# A nanobody against a helical patch of a DUF4258 protein

A phenylalanine projecting from a helix was the most distinctive residue at the binding site on the target, a DUF4258 domain-containing protein. Tyrosines and an aspartate lay beside it, with polar loops nearby. All structures and binding outcomes here were computed predictions, not experimental measurements.

Target sequence: MIITKHAQKRLKERCGLNKKASERLAKLAYEHGIKHNETTGNLRKWVDSQYFYNETANNIRLYGDKAFIFSDYKLITVLQIPHNLVKYVKRRA

Starting nanobody: QLQLVESGGGLVQAGGSMRLSCAASRNIRNDVVGWHRQAPGKQRELVAKIYGSMTLYADSVKGRFTISRDNTKNTVYLQMNSLKVEDTAVYYCAAYGFYDGKTYWGQGTQVTVSS

Predicted structure:
């Protein structure tokens, strides 16, 4: 899993992760994260706005309390999901 | 799969107007749909995109171009006003298919603005 320097900085800042832990987390988020189209309500609106205004993103995954912004298989950055929306991060399989 | 077909291009005088259409083979209400353009010798660039009520425009076209959609026709429009010679390009429709995470491109339509 490819991680940009910016994304590594964000994961260290927000999660305290070293590079190896960051790469494992990025892989888990890519494989198991909730996709944009699996969200509803106010969480969906928030995710839609992140995707729409972030020109580098083409693949957003929600995992835990974070949004992982990918370009294909490369992690570009990580965002904190607003606290009041974290409870709506659910898979509807 | 998603197929996109552009139409409405052609030759127009500077200062004129033209409307491009992008017809989709399925419902696109849940897709980000945009217009891109590529002038000879230049990289393809975003012109405008739409999702729901959100729109975004390149600075070079703000105030002159308007993107809109008609979900009952699965069609997205680009209204181009006050056209300039530098707007000359092949215009491509693109959509992000949320279900498969891929970008779909049309074949393009030529817009030529003559002075």
């Amino acid at each position: 899993m490819i991680i940009t320097k910016h994304a590594q900085k964000r994961l260290k800042e927000r999660c305290g992760l070293n590079k190896k832990a960051s790469e494992r987390l990025a892989k888990l988020a890519y494989e198991h994260g909730i996709k944009h189209n699996e969200t509803t309500g106010n969480l969906r609106k928030w995710v839609d706005s992140q995707y729409f205004y972030n020109e580098t993103a083409n693949n957003i995954r929600l995992y835990g309390d974070k949004a992982f912004i990918f370009s294909d298989y490369k992690l570009i950055t990580v965002l904190q999901i607003p606290h009041n929306l974290v409870k709506y991060v659910k898979r509807r399989a | 799969q998603l197929q996109l077909v552009e139409s409405g291009g052609g030759l127009v005088q500077a200062g004129g107007s033209m409307r491009l259409s992008c017809a989709a083979s399925r419902n696109i209400r849940n897709d980000v749909v945009g217009w891109h353009r590529q002038a000879p010798g230049k990289q393809r660039e975003l012109v405008a995109k739409i999702y729901g009520s959100m729109t975004l425009y390149a600075d070079s076209v703000k105030g002159r171009f308007t993107i809109s959609r008609d979900n009952t026709k699965n069609t997205v429009y680009l209204q181009m006003n006050s056209l300039k010679v530098e707007d000359t390009a092949v215009y491509y429709c693109a959509a992000y298919g949320f279900y498969d995470g891929k970008t779909y491109w049309g074949q393009g339509t030529q817009v030529t603005v003559s002075s």

Residues were numbered sequentially along each chain, without an antibody numbering scheme. In the starting model, the target's Phe52 was surrounded by the binder's Val32 from CDR1 and Lys49, Tyr51, Met54 and Leu56 from CDR2. Binder Phe98, in CDR3, rested against the target's own Tyr51. Each mutant was compared with the baseline, the best design up to that point.

## CDR2 around target Asp48 and Phe52

The first substitution was binder Tyr51 to Trp. The tyrosine had hydrogen-bonded to target Asp48 and lain against both Asp48 and Phe52. The mutant was inferior by the score and was dropped. It could not be placed on the target with confidence. Tryptophan can also donate a hydrogen bond, so its larger ring or differently positioned donor may have been the difficulty.

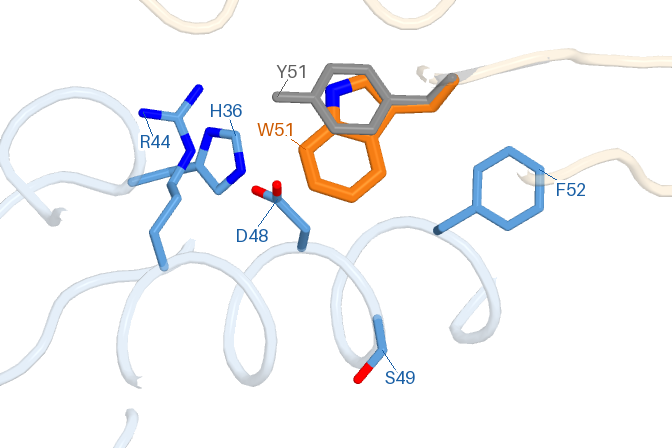
Binder Tyr51 to Trp, laid onto the baseline pose, with the old side chain gray, the new one orange and target residues including Asp48 and Phe52 blue. Here and below, any dashes link polar atoms that lie close in one sampled model; the description keeps to bonds found in a majority of the models.

Binder Lys49 to Trp replaced a side chain that touched target Phe52 and hydrogen-bonded to its backbone. The change was expected to hurt, and lysine stayed. No reliable pose emerged, but a rigid indole probably could not reach the backbone as the slender, flexible lysine had.

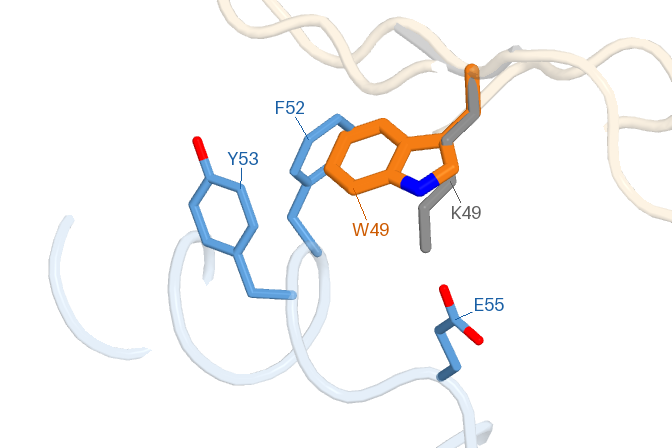
Binder Lys49 to Trp, laid onto the baseline pose beside target Phe52, Tyr53 and Glu55.

## CDR3 and CDR2 along the helix

Binder Tyr96 to Phe and Tyr99 to His were made together in CDR3, where neither tyrosine had kept a consistent contact with the target. This mutant was superior by the score and became the baseline. Phe96 now met target Tyr51 and Asn58, and binder Phe98 gained contact with target Asp48, while His99 had no settled partner. Losing a hydroxyl may have let the ring at position 96 sit closer, although neither substitution could be credited alone.

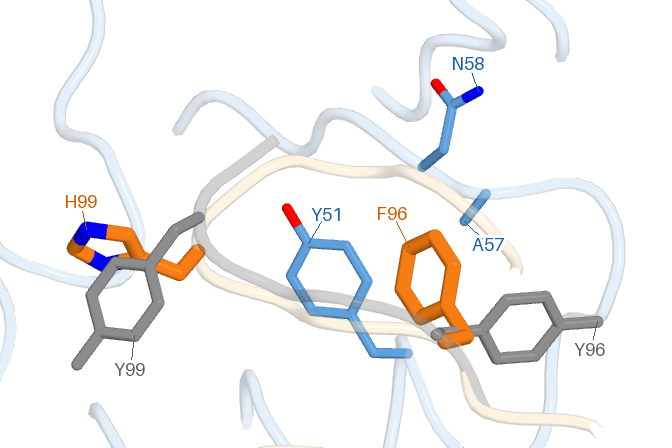
Binder Tyr96 to Phe and Tyr99 to His, with the old binder laid onto the new pose near target Tyr51, Ala57 and Asn58.

In CDR2, binder Met54 to Arg was paired with Thr55 to Pro. The methionine had stretched across target Asp48, Ser49, Phe52 and Tyr53, whereas the threonine only grazed Phe52 and Tyr53. By the score the pair was far inferior, and it was set aside. The model gave no dependable arrangement of the complex. A charge on a partly aromatic surface, a proline constraining the backbone, or both could have been responsible.

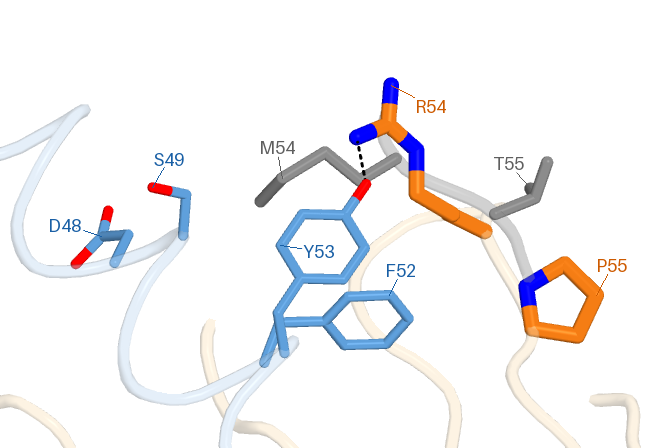
Binder Met54 to Arg and Thr55 to Pro beside target Asp48, Ser49, Phe52 and Tyr53.

Binder Tyr51 to Asp exchanged the ring that touched target Phe52 and hydrogen-bonded to Asp48 for a short acidic group. This was expected to hurt greatly, so the baseline stood. The mutant's placement was uncertain. Its carboxylate would probably have repelled target Asp48 while offering little surface to Phe52.

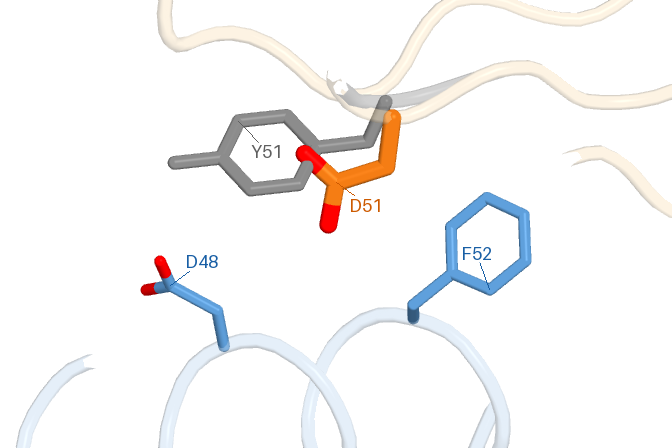
Binder Tyr51 to Asp, laid onto the baseline pose next to target Asp48 and Phe52.

Another mutant combined binder Tyr51 to Leu with Phe98 to Tyr. Position 51 had engaged target Asp48 and Phe52, and Phe98 lay against target His36, Asp48 and Tyr51 in this baseline. The combination was inferior by the score and was not kept. No trustworthy contacts could be read from the model. Leucine could not have supplied the hydrogen bond to Asp48, but the added hydroxyl at position 98 might also have contributed.

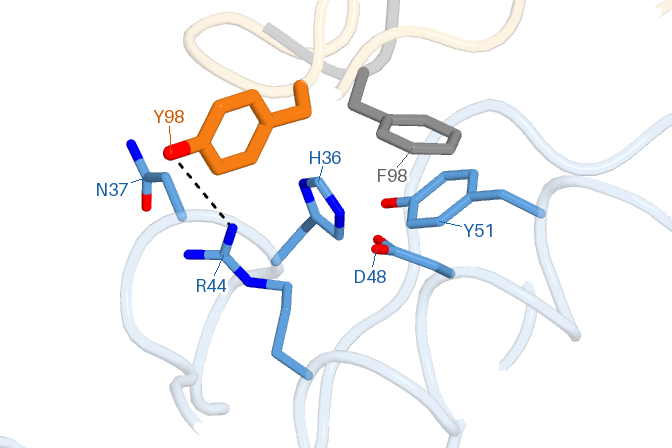
Binder Phe98 to Tyr among target His36, Asn37, Arg44, Asp48 and Tyr51.

Binder Met54 to Arg was then made alone, again replacing the side chain that spanned target Asp48, Ser49, Phe52 and Tyr53. It was expected to hurt, and methionine was retained. The pose remained unresolved, but arginine's charged tip plausibly suited this surface less well than a nonpolar thioether. The penalty was smaller than with Thr55 to Pro included, suggesting that the proline had added a cost.

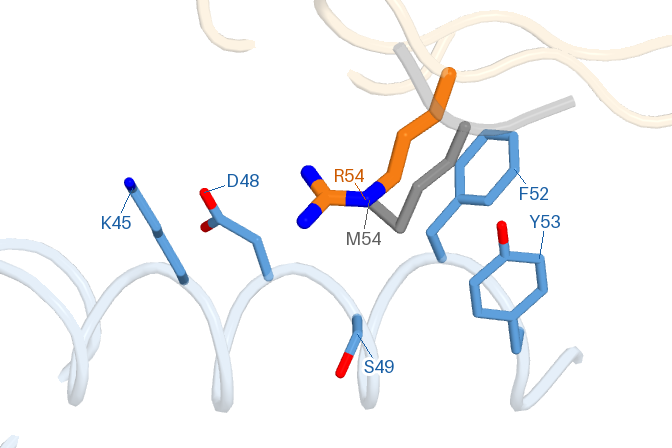
Binder Met54 to Arg near target Lys45, Asp48, Ser49, Phe52 and Tyr53.

Binder Phe98 to Met put a flexible chain where a ring had touched target His36, Asp48 and Tyr51. The result was superior by the score, and Met98 was carried forward. Methionine kept the same partners, and neighboring binder His99 gained contact with target Asn37. The more pliable side chain may have let CDR3 settle nearer that target loop.

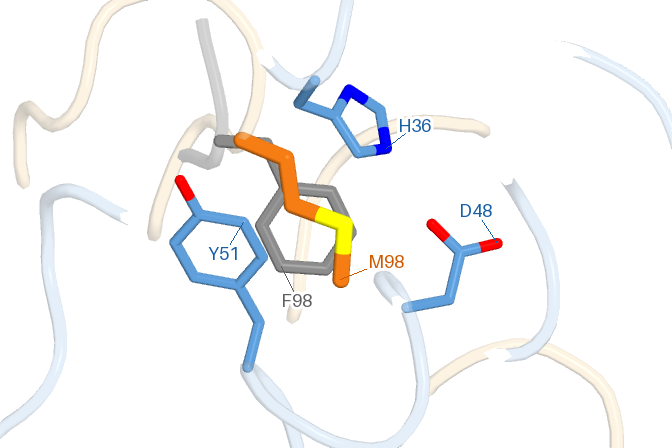
Binder Phe98 to Met with target His36, Asp48 and Tyr51.

Binder Tyr51 to His placed a smaller ring at the position that hydrogen-bonded to target Asp48 and leaned on Phe52. The substitution was expected to help greatly, and it joined the baseline. Histidine preserved the hydrogen bond and the packing against both residues, while binder Asn30 in CDR1 came into contact with target His36. A compact ring able to donate a hydrogen bond probably allowed a closer approach. That combination was missing from tryptophan, aspartate and leucine.

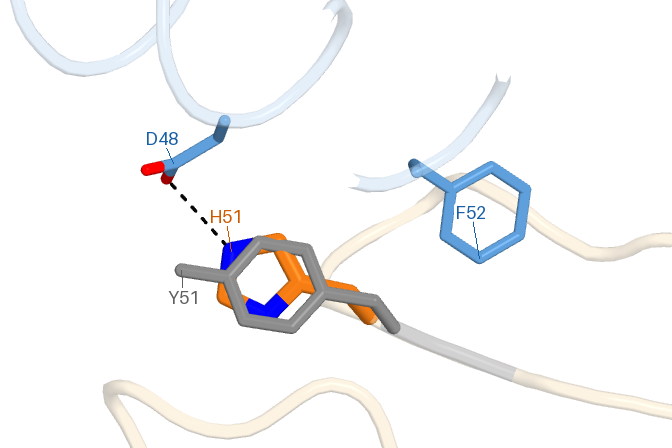
Binder Tyr51 to His with target Asp48 and Phe52.

## The His36 loop and the neighboring helix

Binder Met98 to Lys and His99 to Ser were introduced together. Met98 had contacted target His36, Asp48 and Tyr51. His99 by now hydrogen-bonded to target His36 and rested against His36 and Asn37. The mutant was far inferior by the score, and both substitutions were discarded. It yielded no convincing pose. Lysine may have brought a charge into a packed position, and serine may have been too short to reach the loop, but the effects could not be separated.

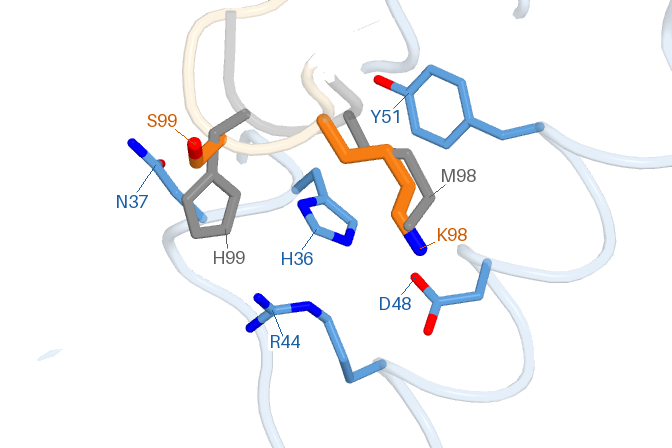
Binder Met98 to Lys and His99 to Ser near target His36, Asn37, Arg44, Asp48 and Tyr51.

Binder Met54 to Arg recurred on the baseline containing His51 and Met98, where Met54 still covered target Asp48, Ser49, Phe52 and Tyr53. It was expected to hurt severely and was not adopted. Arginine hydrogen-bonded to the backbone of target Lys45 and touched Ser49, Phe52 and Tyr53, but no longer Asp48. Elsewhere, binder His51 lost its hydrogen bond to Asp48, and binder Asn30 lost contact with target His36. The new bond apparently came with a shift that sacrificed more useful interactions.

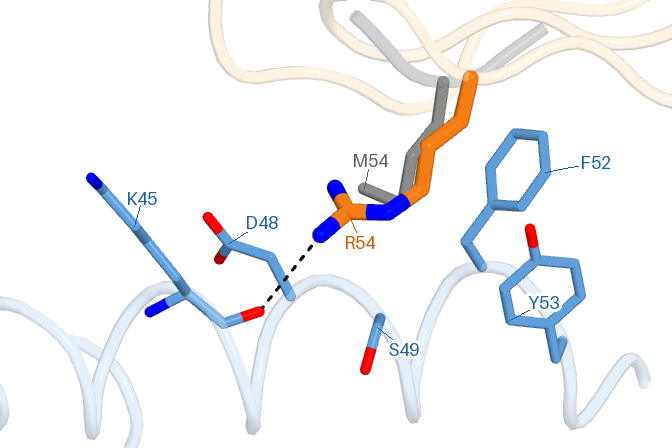
Binder Met54 to Arg alongside target Lys45, Asp48, Ser49, Phe52 and Tyr53.

Binder His51 to Ile swapped the ring that touched target Phe52 and bonded to Asp48 for a branched hydrocarbon. The score placed this mutant as far inferior, so histidine remained. Its position on the target was unclear. Like leucine, isoleucine had no side-chain donor for Asp48, which supported the inference that nonpolar bulk alone was insufficient here.

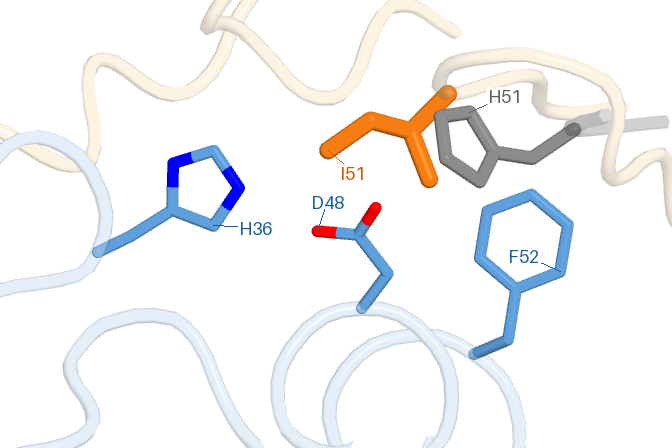
Binder His51 to Ile with target His36, Asp48 and Phe52.

## The CDR3 backbone

Binder His99 to Pro altered the residue that hydrogen-bonded to target His36 and lay against His36 and Asn37. It was expected to hurt considerably, and the baseline was unchanged. No well-defined complex was predicted. Proline removed the imidazole and restricted the backbone, so lost contacts and a reshaped loop were both plausible causes.

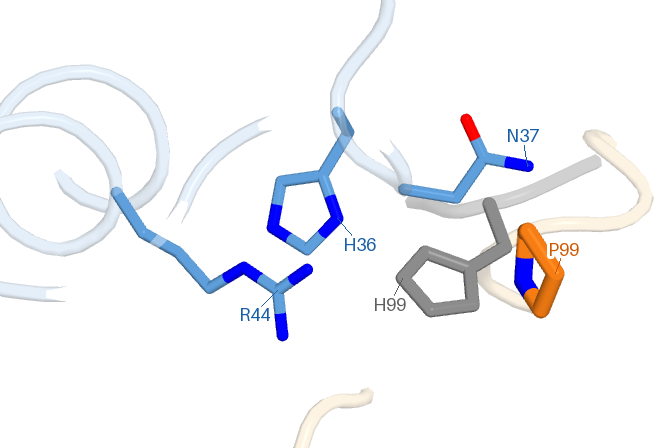
Binder His99 to Pro, laid onto the baseline pose near target His36, Asn37 and Arg44.

Binder Gly101 to Pro changed a residue that only brushed target Asn58. Far inferior by the score, this mutant was dropped. It had no reliable pose, and so faint a contact did not explain the result. Glycine can adopt backbone angles closed to proline, and CDR3 may have needed that freedom to present Phe96, Met98 and His99.

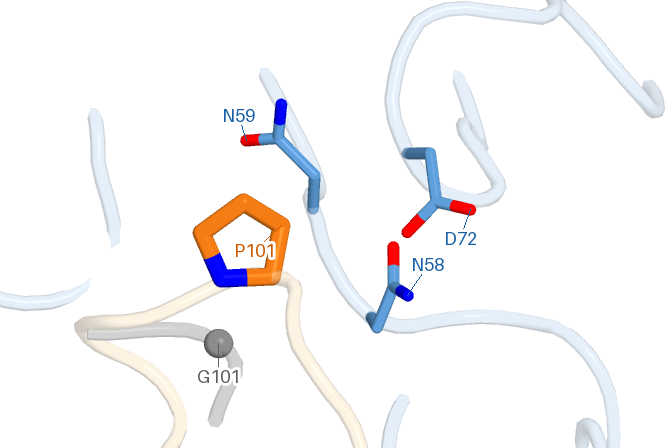
Binder Gly101 to Pro near target Asn58, Asn59 and Asp72.

## The CDR2 side chains flanking target Phe52

Binder Met54 to Ala trimmed the side chain lying across target Asp48, Ser49, Phe52 and Tyr53 to a methyl group. The change was expected to hurt greatly and was rejected. The model left the binding arrangement in doubt, but alanine was probably too short to cover this surface. Taken with the arginine mutants, this suggested that position 54 needed both length and nonpolar character.

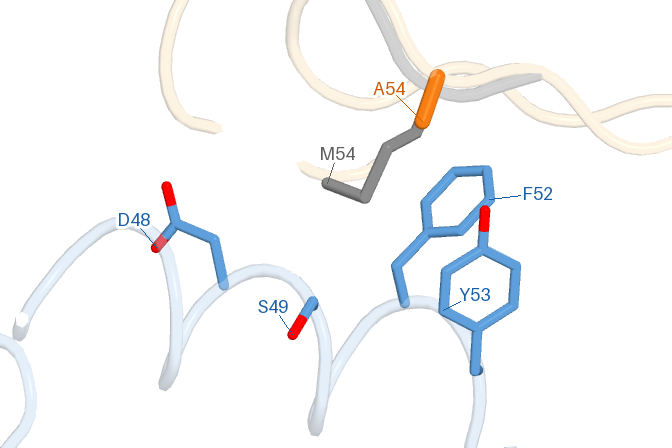
Binder Met54 to Ala, laid onto the baseline pose beside target Asp48, Ser49, Phe52 and Tyr53.

Binder Lys49 to Val put a short, branched residue where lysine had touched target Phe52 and bonded to its backbone. This mutant was far inferior by the score, and lysine was kept. No pose could be assigned with confidence. The likely cost was the loss of both reach and the hydrogen-bonding amine.

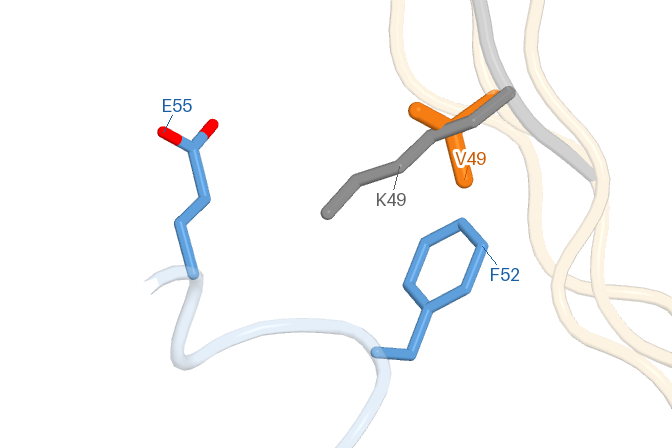
Binder Lys49 to Val, laid onto the baseline pose with target Phe52 and Glu55.

Binder Lys49 to Leu set a somewhat longer hydrocarbon than valine at the same contact with target Phe52 and its backbone. It too was expected to hurt greatly and was not carried forward. Its placement was again uncertain. Tryptophan, valine and leucine had all fallen short, which pointed to lysine's amine on a long, flexible chain as the useful feature.

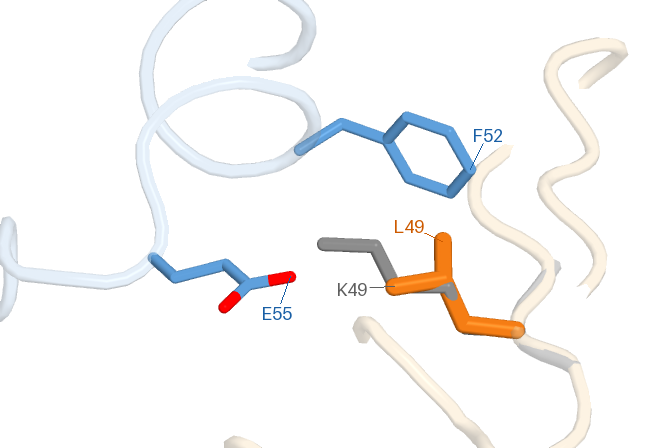
Binder Lys49 to Leu, laid onto the baseline pose with target Phe52 and Glu55.

## The whole interface

The best design carried binder Tyr51 to His, Tyr96 to Phe, Phe98 to Met and Tyr99 to His. It was far superior to the start by the score, and its interface was predicted with confidence.

Final nanobody: QLQLVESGGGLVQAGGSMRLSCAASRNIRNDVVGWHRQAPGKQRELVAKIHGSMTLYADSVKGRFTISRDNTKNTVYLQMNSLKVEDTAVYYCAAFGMHDGKTYWGQGTQVTVSS

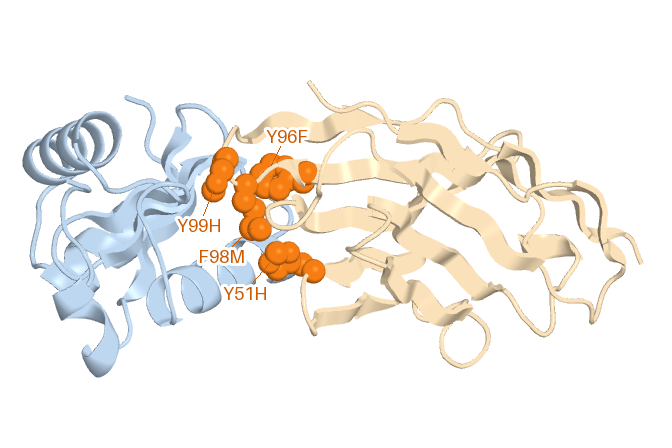
The final complex, with the target pale blue, the binder pale orange and the side chains that differ from the start as orange spheres.

The predictions favored a binder that enclosed target Phe52 while satisfying the polar groups beside it. In CDR2, that meant Lys49 reaching the Phe52 backbone, a compact hydrogen-bonding ring at His51 facing target Asp48, and a long, uncharged Met54 along the helix. Binder Val32 and Leu56 completed the enclosure and Asn30 touched target His36, although none of these was varied.

In CDR3, the models preferred flexible methionine to phenylalanine at position 98. Phe96 against target Tyr51 and Asn58 and His99 against target His36 and Asn37 were favored as a pair. The predictions weighed against hydrophobic replacements for binder Lys49, an oversized, acidic or aliphatic residue at position 51, arginine or alanine at position 54, and proline at position 99 or 101.